# Fitting a minibinder to an Arcicella protein-tyrosine-phosphatase

A phenylalanine on a loop, flanked by an aspartate and a tyrosine, is the landmark of this site on a protein-tyrosine-phosphatase from Arcicella. The binder is a helical miniprotein of 75 residues.

Target sequence: MFSFFQKKRDKNNPLFSNIHTDVHSHLIPGVDDGSPDMETSLQFLKALNNLGFKKIITTPHVMTDFYPNTSKDLIEKYNTLKERLVLENIDIDLQLGAEYFLDENFEHLIKNDDLLTFGDNHILIEMSFIEPYRELHQVLFNLISKGYKPILAHPERYPYFVNKLNKLDNIKDMGCAFQVNVLSLTNYYGKVVNKLAMQLFANNMVEFIGTDLHHNRHLSAIQNFPANMQKLVEKTKNLNNTL

Starting binder sequence: MLQEILLSLTEEQLEQLRQAVREKRAAAREAHETGEPVEERPRAVEPESLEPVANHAFPGGLGDPAFEPFLFALL

In silico complex, binder last:
């Protein structure tokens, strides 16, 4: 198994150096279903750097029901993590965003301009796996009207978009970008997710690619990312390096 | 697997599942607001661990313990 403590990858080039920036991960310790503690977060950041990422935009969950994180609390914990990166001599540009679950509270966060953005005013949003957010189009309109640049996380993972590419086209037509998970280009999430991810790439609907890293099993799968899929990612005109 | 399971459900089963998810989320929100210990949030469930659940019907509702990992994967 690849060890993130190795000085160099033995027989592999860095998988993701062409992408440069990873967007979408759960590396703030103890705030969501991602990294549970500081040491795990540091290990994940070292491993992502060894895979070729130079910039990491970590995006903890903000979701009223399970992850009622405030911007203030996330910034405090992010600053603590950044301080540890300096002390450990880990040379990574770490930035903080959030992955916002669409709910009524998120609509209040928009009204109050209380949103963690990254890059050029980008914001990452997600929905339930079981049903789309009823007011999705209104939320997108409100975000864009305020100058935010919404990114829908992992659209390939929502079963209600299977065989509904026209609905995904409508979302993009409103000005929403898409972020596809790297593991969706494998069978990690299953063949249904893989097929939709491949369709999104074939139709030039993907702006961002992200790890969505939560735990060691994700990391192991990312470290074993197939070479043919690496070539696909490199040929895609993604916008990751603009972040 | 999660997506395959969801796509295999009848509309009635899917609505029952939506209701169960809403109840779990409401319970989590209530526990957080009152300062009571929050039901420990499960780790993200791997899609492959749900394959045995995919072969079960929903035989009498969501009380069947075989569905608990599946329900948590939706949270």
């Amino acid at each position: 198994m690849f060890s993130f403590f190795q000085k160099k990858r033995d027989k592999n080039n860095p998988l993701f150096s062409n992408i440069h920036t990873d967007v979408h991960s759960h590396l703030i310790p103890g705030v969501d279903d991602g990294s549970p503690d500081m040491e795990t977060s540091l290990q994940f950041l070292k491993a992502l750097n060894n895979l070729g990422f130079k910039k990491i935009i970590t995006t903890p969950h903000v979701m009223t029901d399970f992850y009622p994180n405030t911007s203030k609390d996330l910034i405090e914990k992010y600053n603590t993590l950044k301080e540890r990166l300096v002390l450990e001599n880990i040379d990574i540009d770490l930035q903080l965003g959030a992955e916002y679950f669409l709910d009524e509270n998120f609509e209040h966060l928009i009204k109050n301009d209380d949103l963690l953005t990254f890059g050029d005013n980008h914001i990452l949003i997600e929905m339930s796996f079981i049903e789309p957010y009823r007011e999705l189009h209104q939320v997108l309109f409100n975000l864009i009207s305020k100058g935010y640049k919404p990114i829908l996380a992992h659209p390939e993972r929502y079963p209600y978009f299977v065989n509904k590419l026209n609905k995904l086209d409508n979302i993009k037509d409103m000005g929403c970008a898409f972020q596809v998970n790297v593991l969706s280009l494998t069978n990690y999430y299953g063949k249904v997710v893989n097929k939709l991810a491949m369709q999104l790439f074939a139709n030039n609907m993907v702006e961002f690619i992200g790890t969505d890293l939560h735990h060691n099993r994700h990391l192991s799968a990312i470290q074993n990312f197939p070479a043919n899929m690496q070539k696909l990612v490199e040929k895609t005109k993604n916008l990751n390096n603009t972040l | 697997m999660l997506q395959e399971i969801l796509l295999s459900l009848t509309e009635e089963q899917l609505e029952q599942l939506r209701q169960a998810v809403r109840e779990k989320r409401a319970a989590a929100r209530e526990a957080h607001e009152t300062g009571e210990p929050v039901e420990e949030r499960p780790r993200a469930v791997e899609p492959e661990s749900l394959e045995p659940v995919a072969n079960h019907a929903f035989p009498g509702g969501l009380g069947d313990p075989a569905f608990e990992p599946f329900l948590f994967a939706l949270l």

That landmark is the target's Phe66. At the start, binder helix 2 runs from target Ile130 and Glu131 to Asp65 and Phe66, while helix 1 lies against target Phe129, Pro159 and Val192. Every structure and every effect on binding here comes from computation, not experiment.

## Trial 1

Phenylalanine in place of the binder's Leu14, with methionine in place of Leu75, produces weaker predicted binding than the starting design. The leucines rest on target Ile130 and Phe66, respectively. The variant cannot be placed reliably on the target, so its contacts offer no explanation.

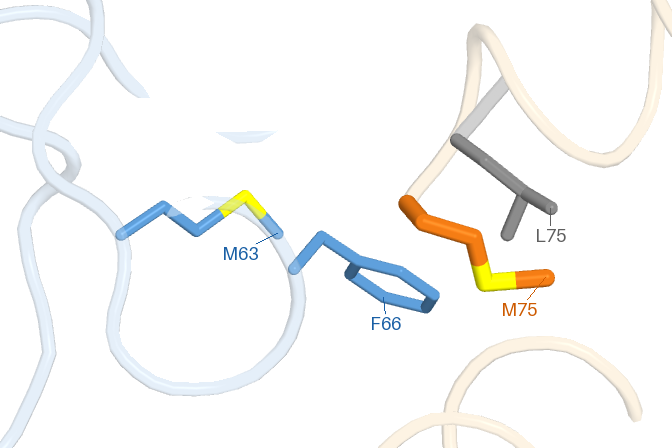
Methionine in place of Leu75, near target Met63 and Phe66, with the old side chain gray, the new one orange and target residues blue. Each close-up shows one of several predicted models, with close polar atoms joined by dashes; a bond that most other predictions lack is treated as absent in the text.

## Trial 2

With histidine in place of Arg18, the binder's predicted hold loosens. The arginine, on helix 2, forms a salt bridge to target Glu131 and a hydrogen bond to the backbone of Ile130. The variant's position is uncertain, but a shorter, mostly neutral histidine probably cannot do the same work.

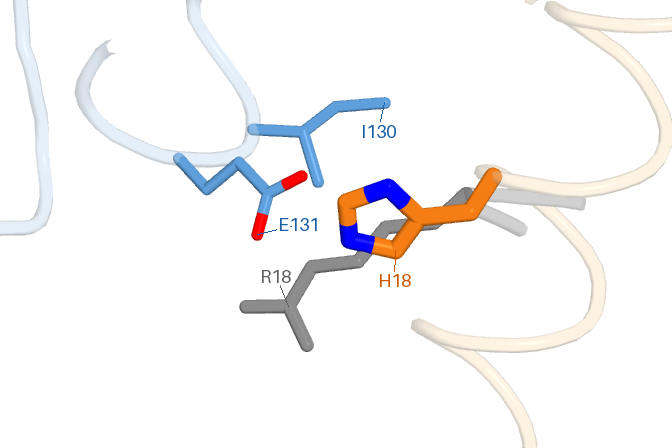
Histidine in place of Arg18, with target Ile130 and Glu131.

## Trial 3

Versus the best design so far, a binder with alanine in place of Leu6, phenylalanine in place of Leu14 and arginine in place of His32 is predicted to bind far worse. The original residues touch target Pro159, Ile130 and Pro68, respectively. No dependable model of the new complex emerges, and the loss cannot be assigned to one mutation.

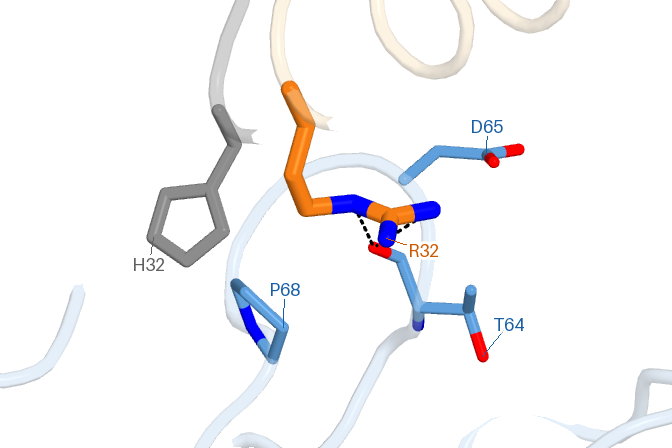
Arginine in place of His32, with target Thr64, Asp65 and Pro68.

## Trial 4

Once it has valine in place of Leu17, histidine in place of Arg41 and alanine in place of Glu48, the binder is expected to grip about as tightly as before. Val17 only grazes target Ile130, His41 lacks the arginine's hydrogen bond to target Tyr67, and Ala48 gives up a salt bridge to target Arg217. These contacts may contribute little. The mutations are not kept.

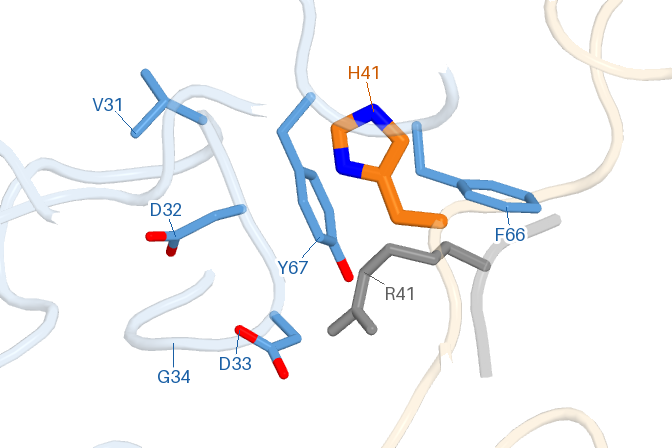
Histidine in place of Arg41, with target Asp32, Phe66 and Tyr67.

## Trial 5

Glutamate in place of Arg25 and methionine in place of Arg41 produce weaker computed binding. Binder Arg25 lies against target Met63, Asp65 and Phe101, and Arg41 against target Phe66 and Tyr67. The new contacts are unresolved, though an acid brought near Asp65 could plausibly be repelled.

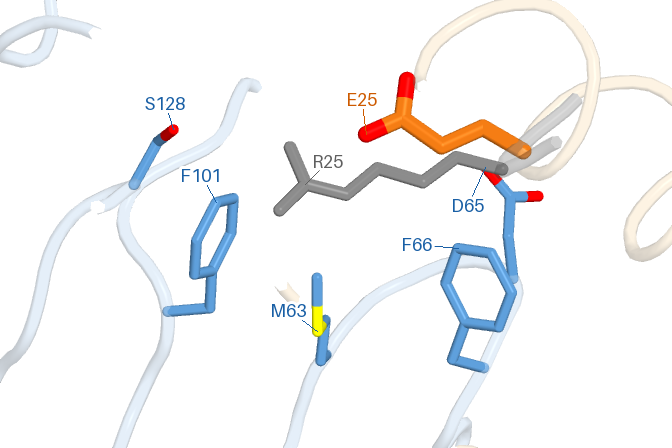
Glutamate in place of Arg25, with target Met63, Asp65 and Phe101.

## Trial 6

With valine in place of Leu75, the binder's modelled hold is essentially unchanged. Either side chain at this last position meets target Phe66, suggesting that a smaller hydrophobic group suffices. The starting design stays.

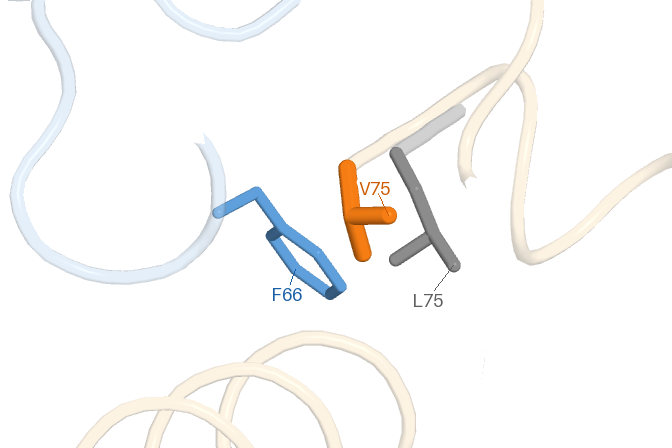
Valine in place of Leu75, with target Phe66.

## Trial 7

A binder with tyrosine in place of Gln3 and valine in place of Lys24 is predicted to bind worse than the best design so far. Gln3 hydrogen-bonds to the backbone of target Arg157 and nestles against Pro159 and Val193, whereas Lys24 only brushes target Phe66. Tyrosine may be too bulky, but there is no trustworthy structure to check.

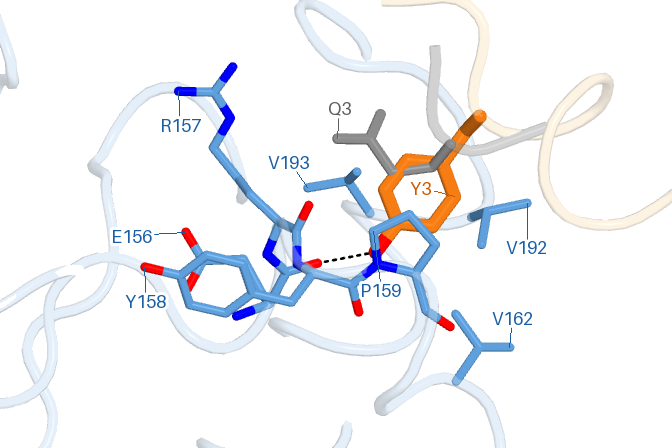
Tyrosine in place of Gln3, with target Arg157, Pro159 and Val193.

## Trial 8

Given valine in place of Ala28 and aspartate in place of Glu46, the binder is expected to grip about as tightly as before. Val28 keeps alanine's contact with target Asp65 and Phe66. The shorter Asp46 retains the salt bridge to target Arg217 but loses hydrogen bonds to Tyr188 and His215, which may therefore be dispensable. Neither mutation is kept.

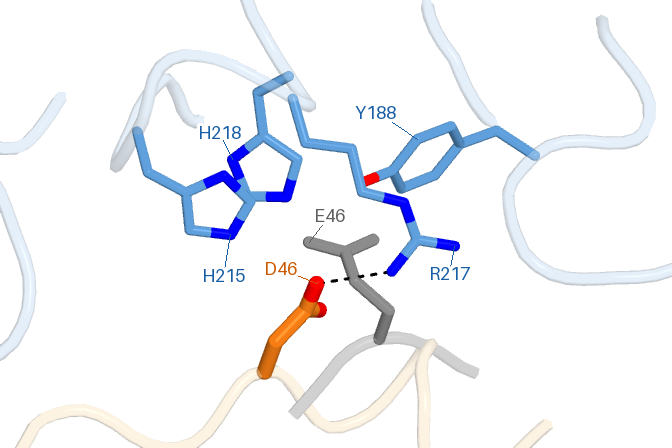
Aspartate in place of Glu46, with target Tyr188, His215 and Arg217.

## Trial 9

Aspartate in place of Gln3 and lysine in place of Ala44 yield weaker predicted binding. Binder Ala44 scarcely reaches target Asp33 and His215, while position 3 faces the nonpolar target residues Pro159 and Val193. Burying a charge there could be costly, although how this variant sits is unclear.

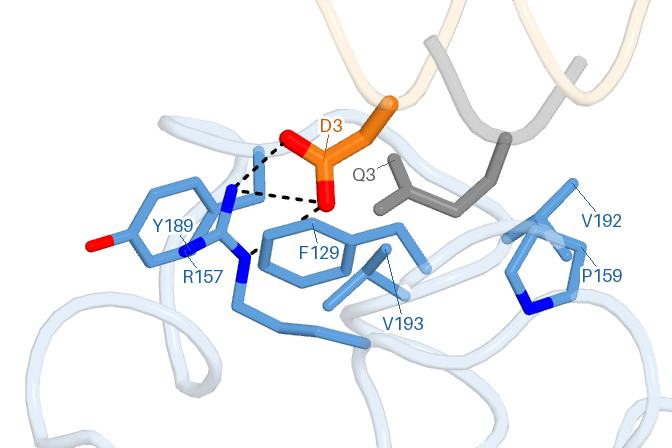
Aspartate in place of Gln3, with target Arg157, Pro159 and Val193.

## Trial 10

With proline in place of Leu17 and glutamine in place of Arg25, the binder's computed hold loosens. Leu17 touches target Ile130, and Arg25 spans target Met63, Asp65 and Phe101. The new arrangement is uncertain: proline may distort helix 2, glutamine may lack arginine's reach, or both.

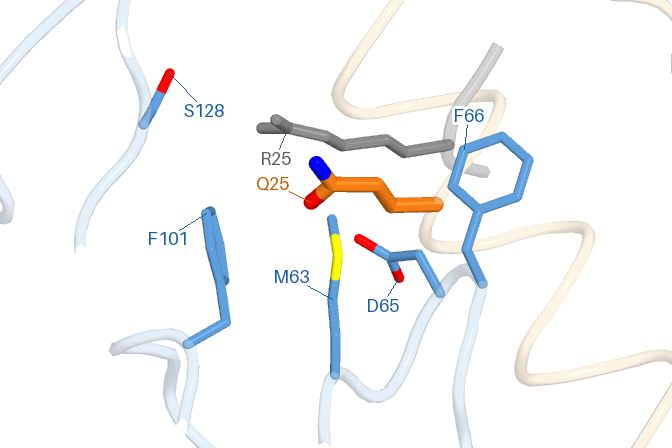
Glutamine in place of Arg25, overlaid on the earlier design's pose, with target Met63, Asp65 and Phe101.

## Trial 11

Versus the best design so far, a binder with methionine in place of Leu2 and leucine in place of Glu46 is predicted to bind better. Met2 keeps the contact with target Phe129. Leu46 abandons the glutamate's links to target Tyr188, His215 and Arg217, and binder Glu48 also loses its bridge to Arg217. Binder Arg25 gains a hydrogen bond to target Ser128, but the contacts do not clearly explain the improvement. Both mutations are carried forward.

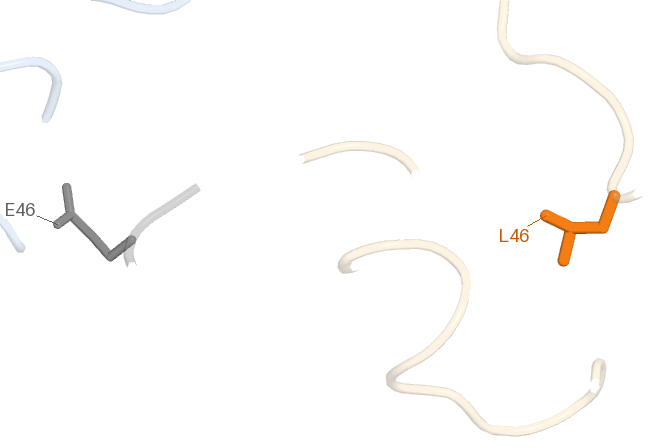
Leucine in place of Glu46, with the old binder overlaid on the new pose and no target residue near enough to draw.

## Trial 12

Once it has valine in place of Gln3, glutamate in place of Ala73 and valine in place of Leu74, the binder is expected to grip more tightly. Val3 gives up glutamine's hydrogen bond but fits against target Arg157, Pro159, Val192 and Val193, a largely nonpolar patch that seems to suit a compact, uncharged residue. Binder Glu4 gains hydrogen bonds to the target backbone at Lys191 and Val192.

On helix 5, where the old residues only skim the target, Glu73 forms a salt bridge with target Arg157 and Val74 settles on Ile130. Any of these changes could contribute, and all three mutations are kept.

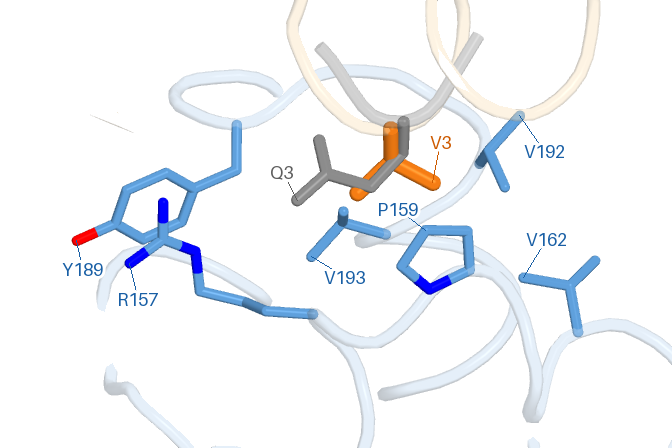
Valine in place of Gln3, with target Arg157, Pro159, Val192 and Val193.

## Trial 13

Valine in place of Pro42 and alanine in place of Pro69 produce far tighter predicted binding. Neither proline has a lasting target contact, nor does Ala69, but Val42 on helix 3 now meets target Phe66. Binder His32 also gains hydrogen bonds to the target backbone at Asp65 and Phe66. Covering the aromatic ring may help, as may removing prolines from helices. Both mutations are carried forward.

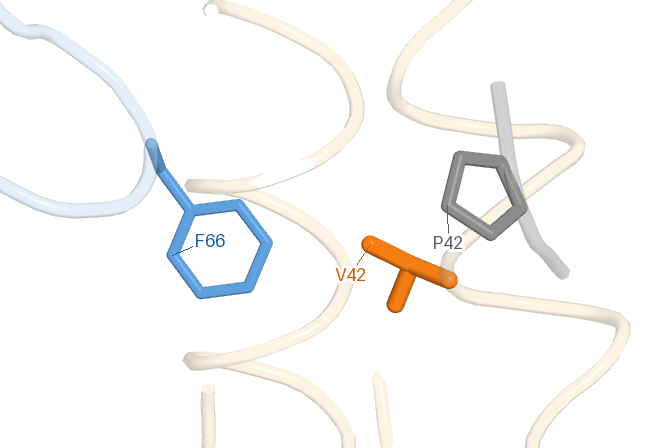
Valine in place of Pro42, with target Phe66 and the old binder overlaid on the new pose.

## Trial 14

With glutamate in place of Arg18, valine in place of Lys24 and asparagine in place of Arg29, the binder's predicted hold loosens greatly. Glu18 sets a negative charge beside target Glu131, where arginine makes a salt bridge, and Asn29 loses the bridge to target Asp65. Val24 makes fuller contact with target Phe66 than lysine does, but apparently cannot offset the lost charge pairing.

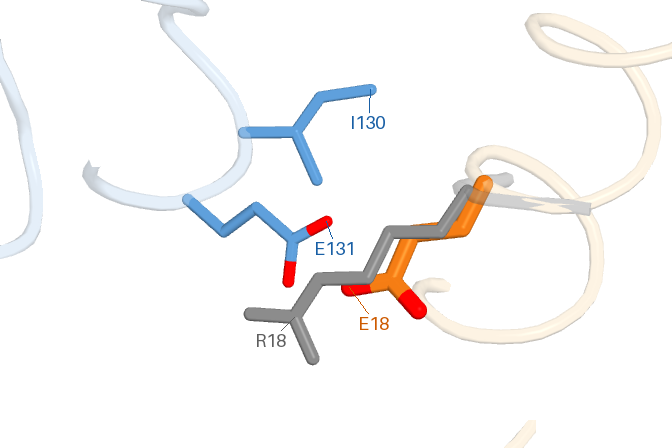
Glutamate in place of Arg18, with target Ile130 and Glu131.

## Trial 15

A binder with threonine in place of Val21, tyrosine in place of Val42 and histidine in place of Glu73 is computed to bind far worse than the best design so far. Thr21 retains little of valine's contact with target Ile130, Tyr42 no longer rests on target Phe66, and His73 lacks the salt bridge to target Arg157. Each loss is a plausible cause, and this trial cannot separate them.

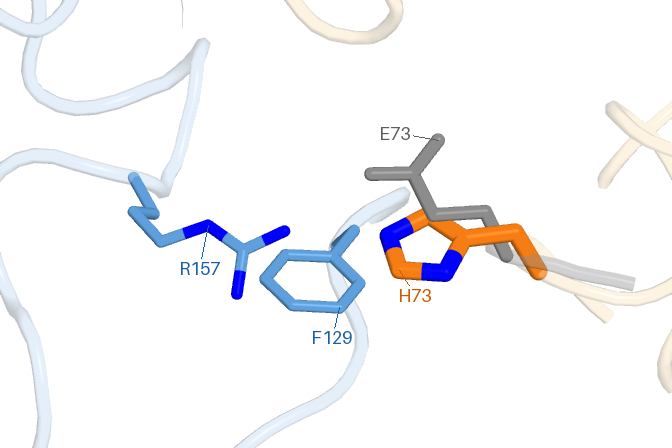
Histidine in place of Glu73, with target Phe129 and Arg157.

## Trial 16

Once it has tryptophan in place of Phe72, the binder is expected to grip more tightly. The phenylalanine on helix 5 has no consistent partner on the target, whereas tryptophan reaches Phe66, probably thanks to its larger ring system. The gain comes even though binder His32 loses its hydrogen bond to the backbone of target Asp65. The mutation is kept.

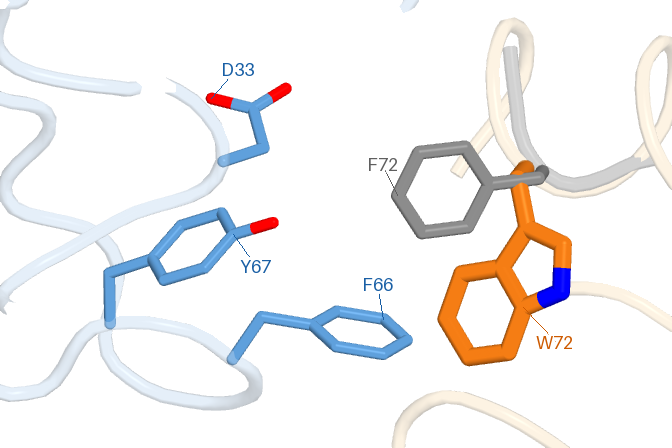
Tryptophan in place of Phe72, with target Asp33, Phe66 and Tyr67.

## Trial 17

Isoleucine in place of Leu6 and asparagine in place of Arg29 produce far weaker modelled binding. Binder Leu6 by now touches target Phe129, Ile130 and Pro159, and Arg29 pairs with target Asp65. The variant has no reliable placement. Asn29 also appears in trial 14, which casts suspicion on it, but isoleucine's different branching could matter too.

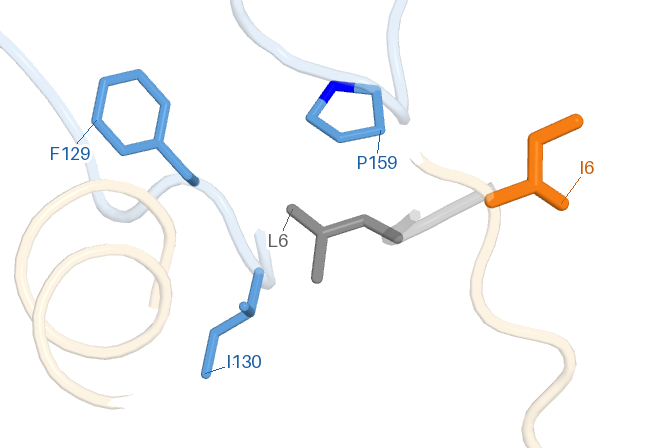
Isoleucine in place of Leu6, overlaid on the earlier design's pose, with target Phe129, Ile130 and Pro159.

## Trial 18

With valine in place of Ala28, the binder's predicted hold loosens greatly. Valine touches target Asp65 as well as alanine's partner, Phe66. Elsewhere, however, binder Leu6 leaves target Ile130, Arg18 loses its hydrogen bond to that residue, and Arg25 leaves target Met63. The extra bulk seems tolerated in trial 8, alongside Asp46, so perhaps only the remodelled interface must shift to accommodate it.

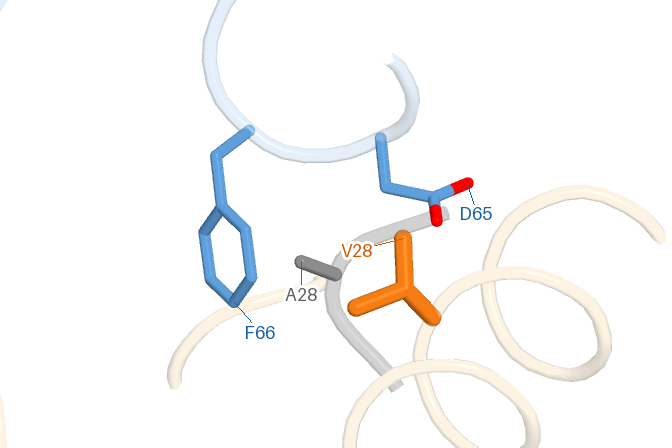
Valine in place of Ala28, with target Asp65 and Phe66.

## What this target wants from a binder

The best design overall comes from trial 16 and is predicted to bind far better than the start, with a confidently modelled interface. It carries Met2, Val3, Val42, Leu46, Ala69, Trp72, Glu73 and Val74.

Final binder sequence: MMVEILLSLTEEQLEQLRQAVREKRAAAREAHETGEPVEERVRAVLPESLEPVANHAFPGGLGDPAFEAFLWEVL

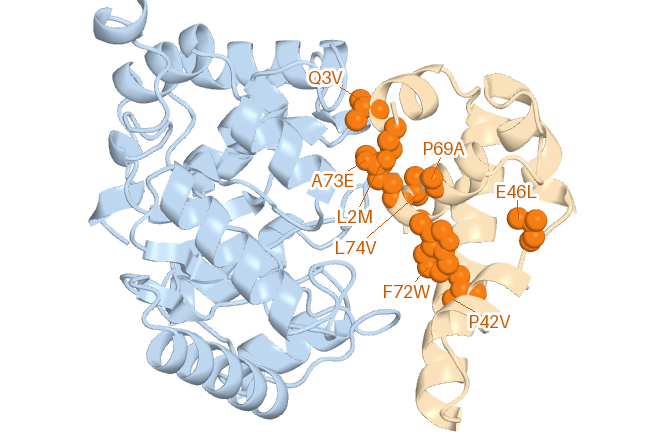
The final complex, with the target pale blue, the binder pale orange and side chains that differ from the start as orange spheres.

The predictions favor surrounding target Phe66 with hydrophobic side chains, here the binder's Ala28, Val38, Val42, Trp72 and Leu75. Of the retained mutations, only Trp72 shows its benefit in isolation. They also favor nonpolar cover elsewhere: binder Met2, Leu6, Val21 and Val74 over target Phe129 and Ile130, and a compact Val3 against target Pro159 and Val193.

Around these patches, the models prefer complementary charges, pairing binder Arg18 with target Glu131, binder Arg29 with target Asp65, and binder Glu73 with target Arg157. Binder Arg25 adds a long side chain across target Met63 and Phe101, while salt bridges to target Arg217 appear optional.

The predictions argue most directly against histidine at binder position 18 and, in the final interface, valine at 28. Less certainly, because the mutations come in groups, they discourage acids facing target Asp65 or Glu131, and on the binder a bulky or charged residue at 3, loss of Leu6 or Arg29, tyrosine at 42, and proline within the helices.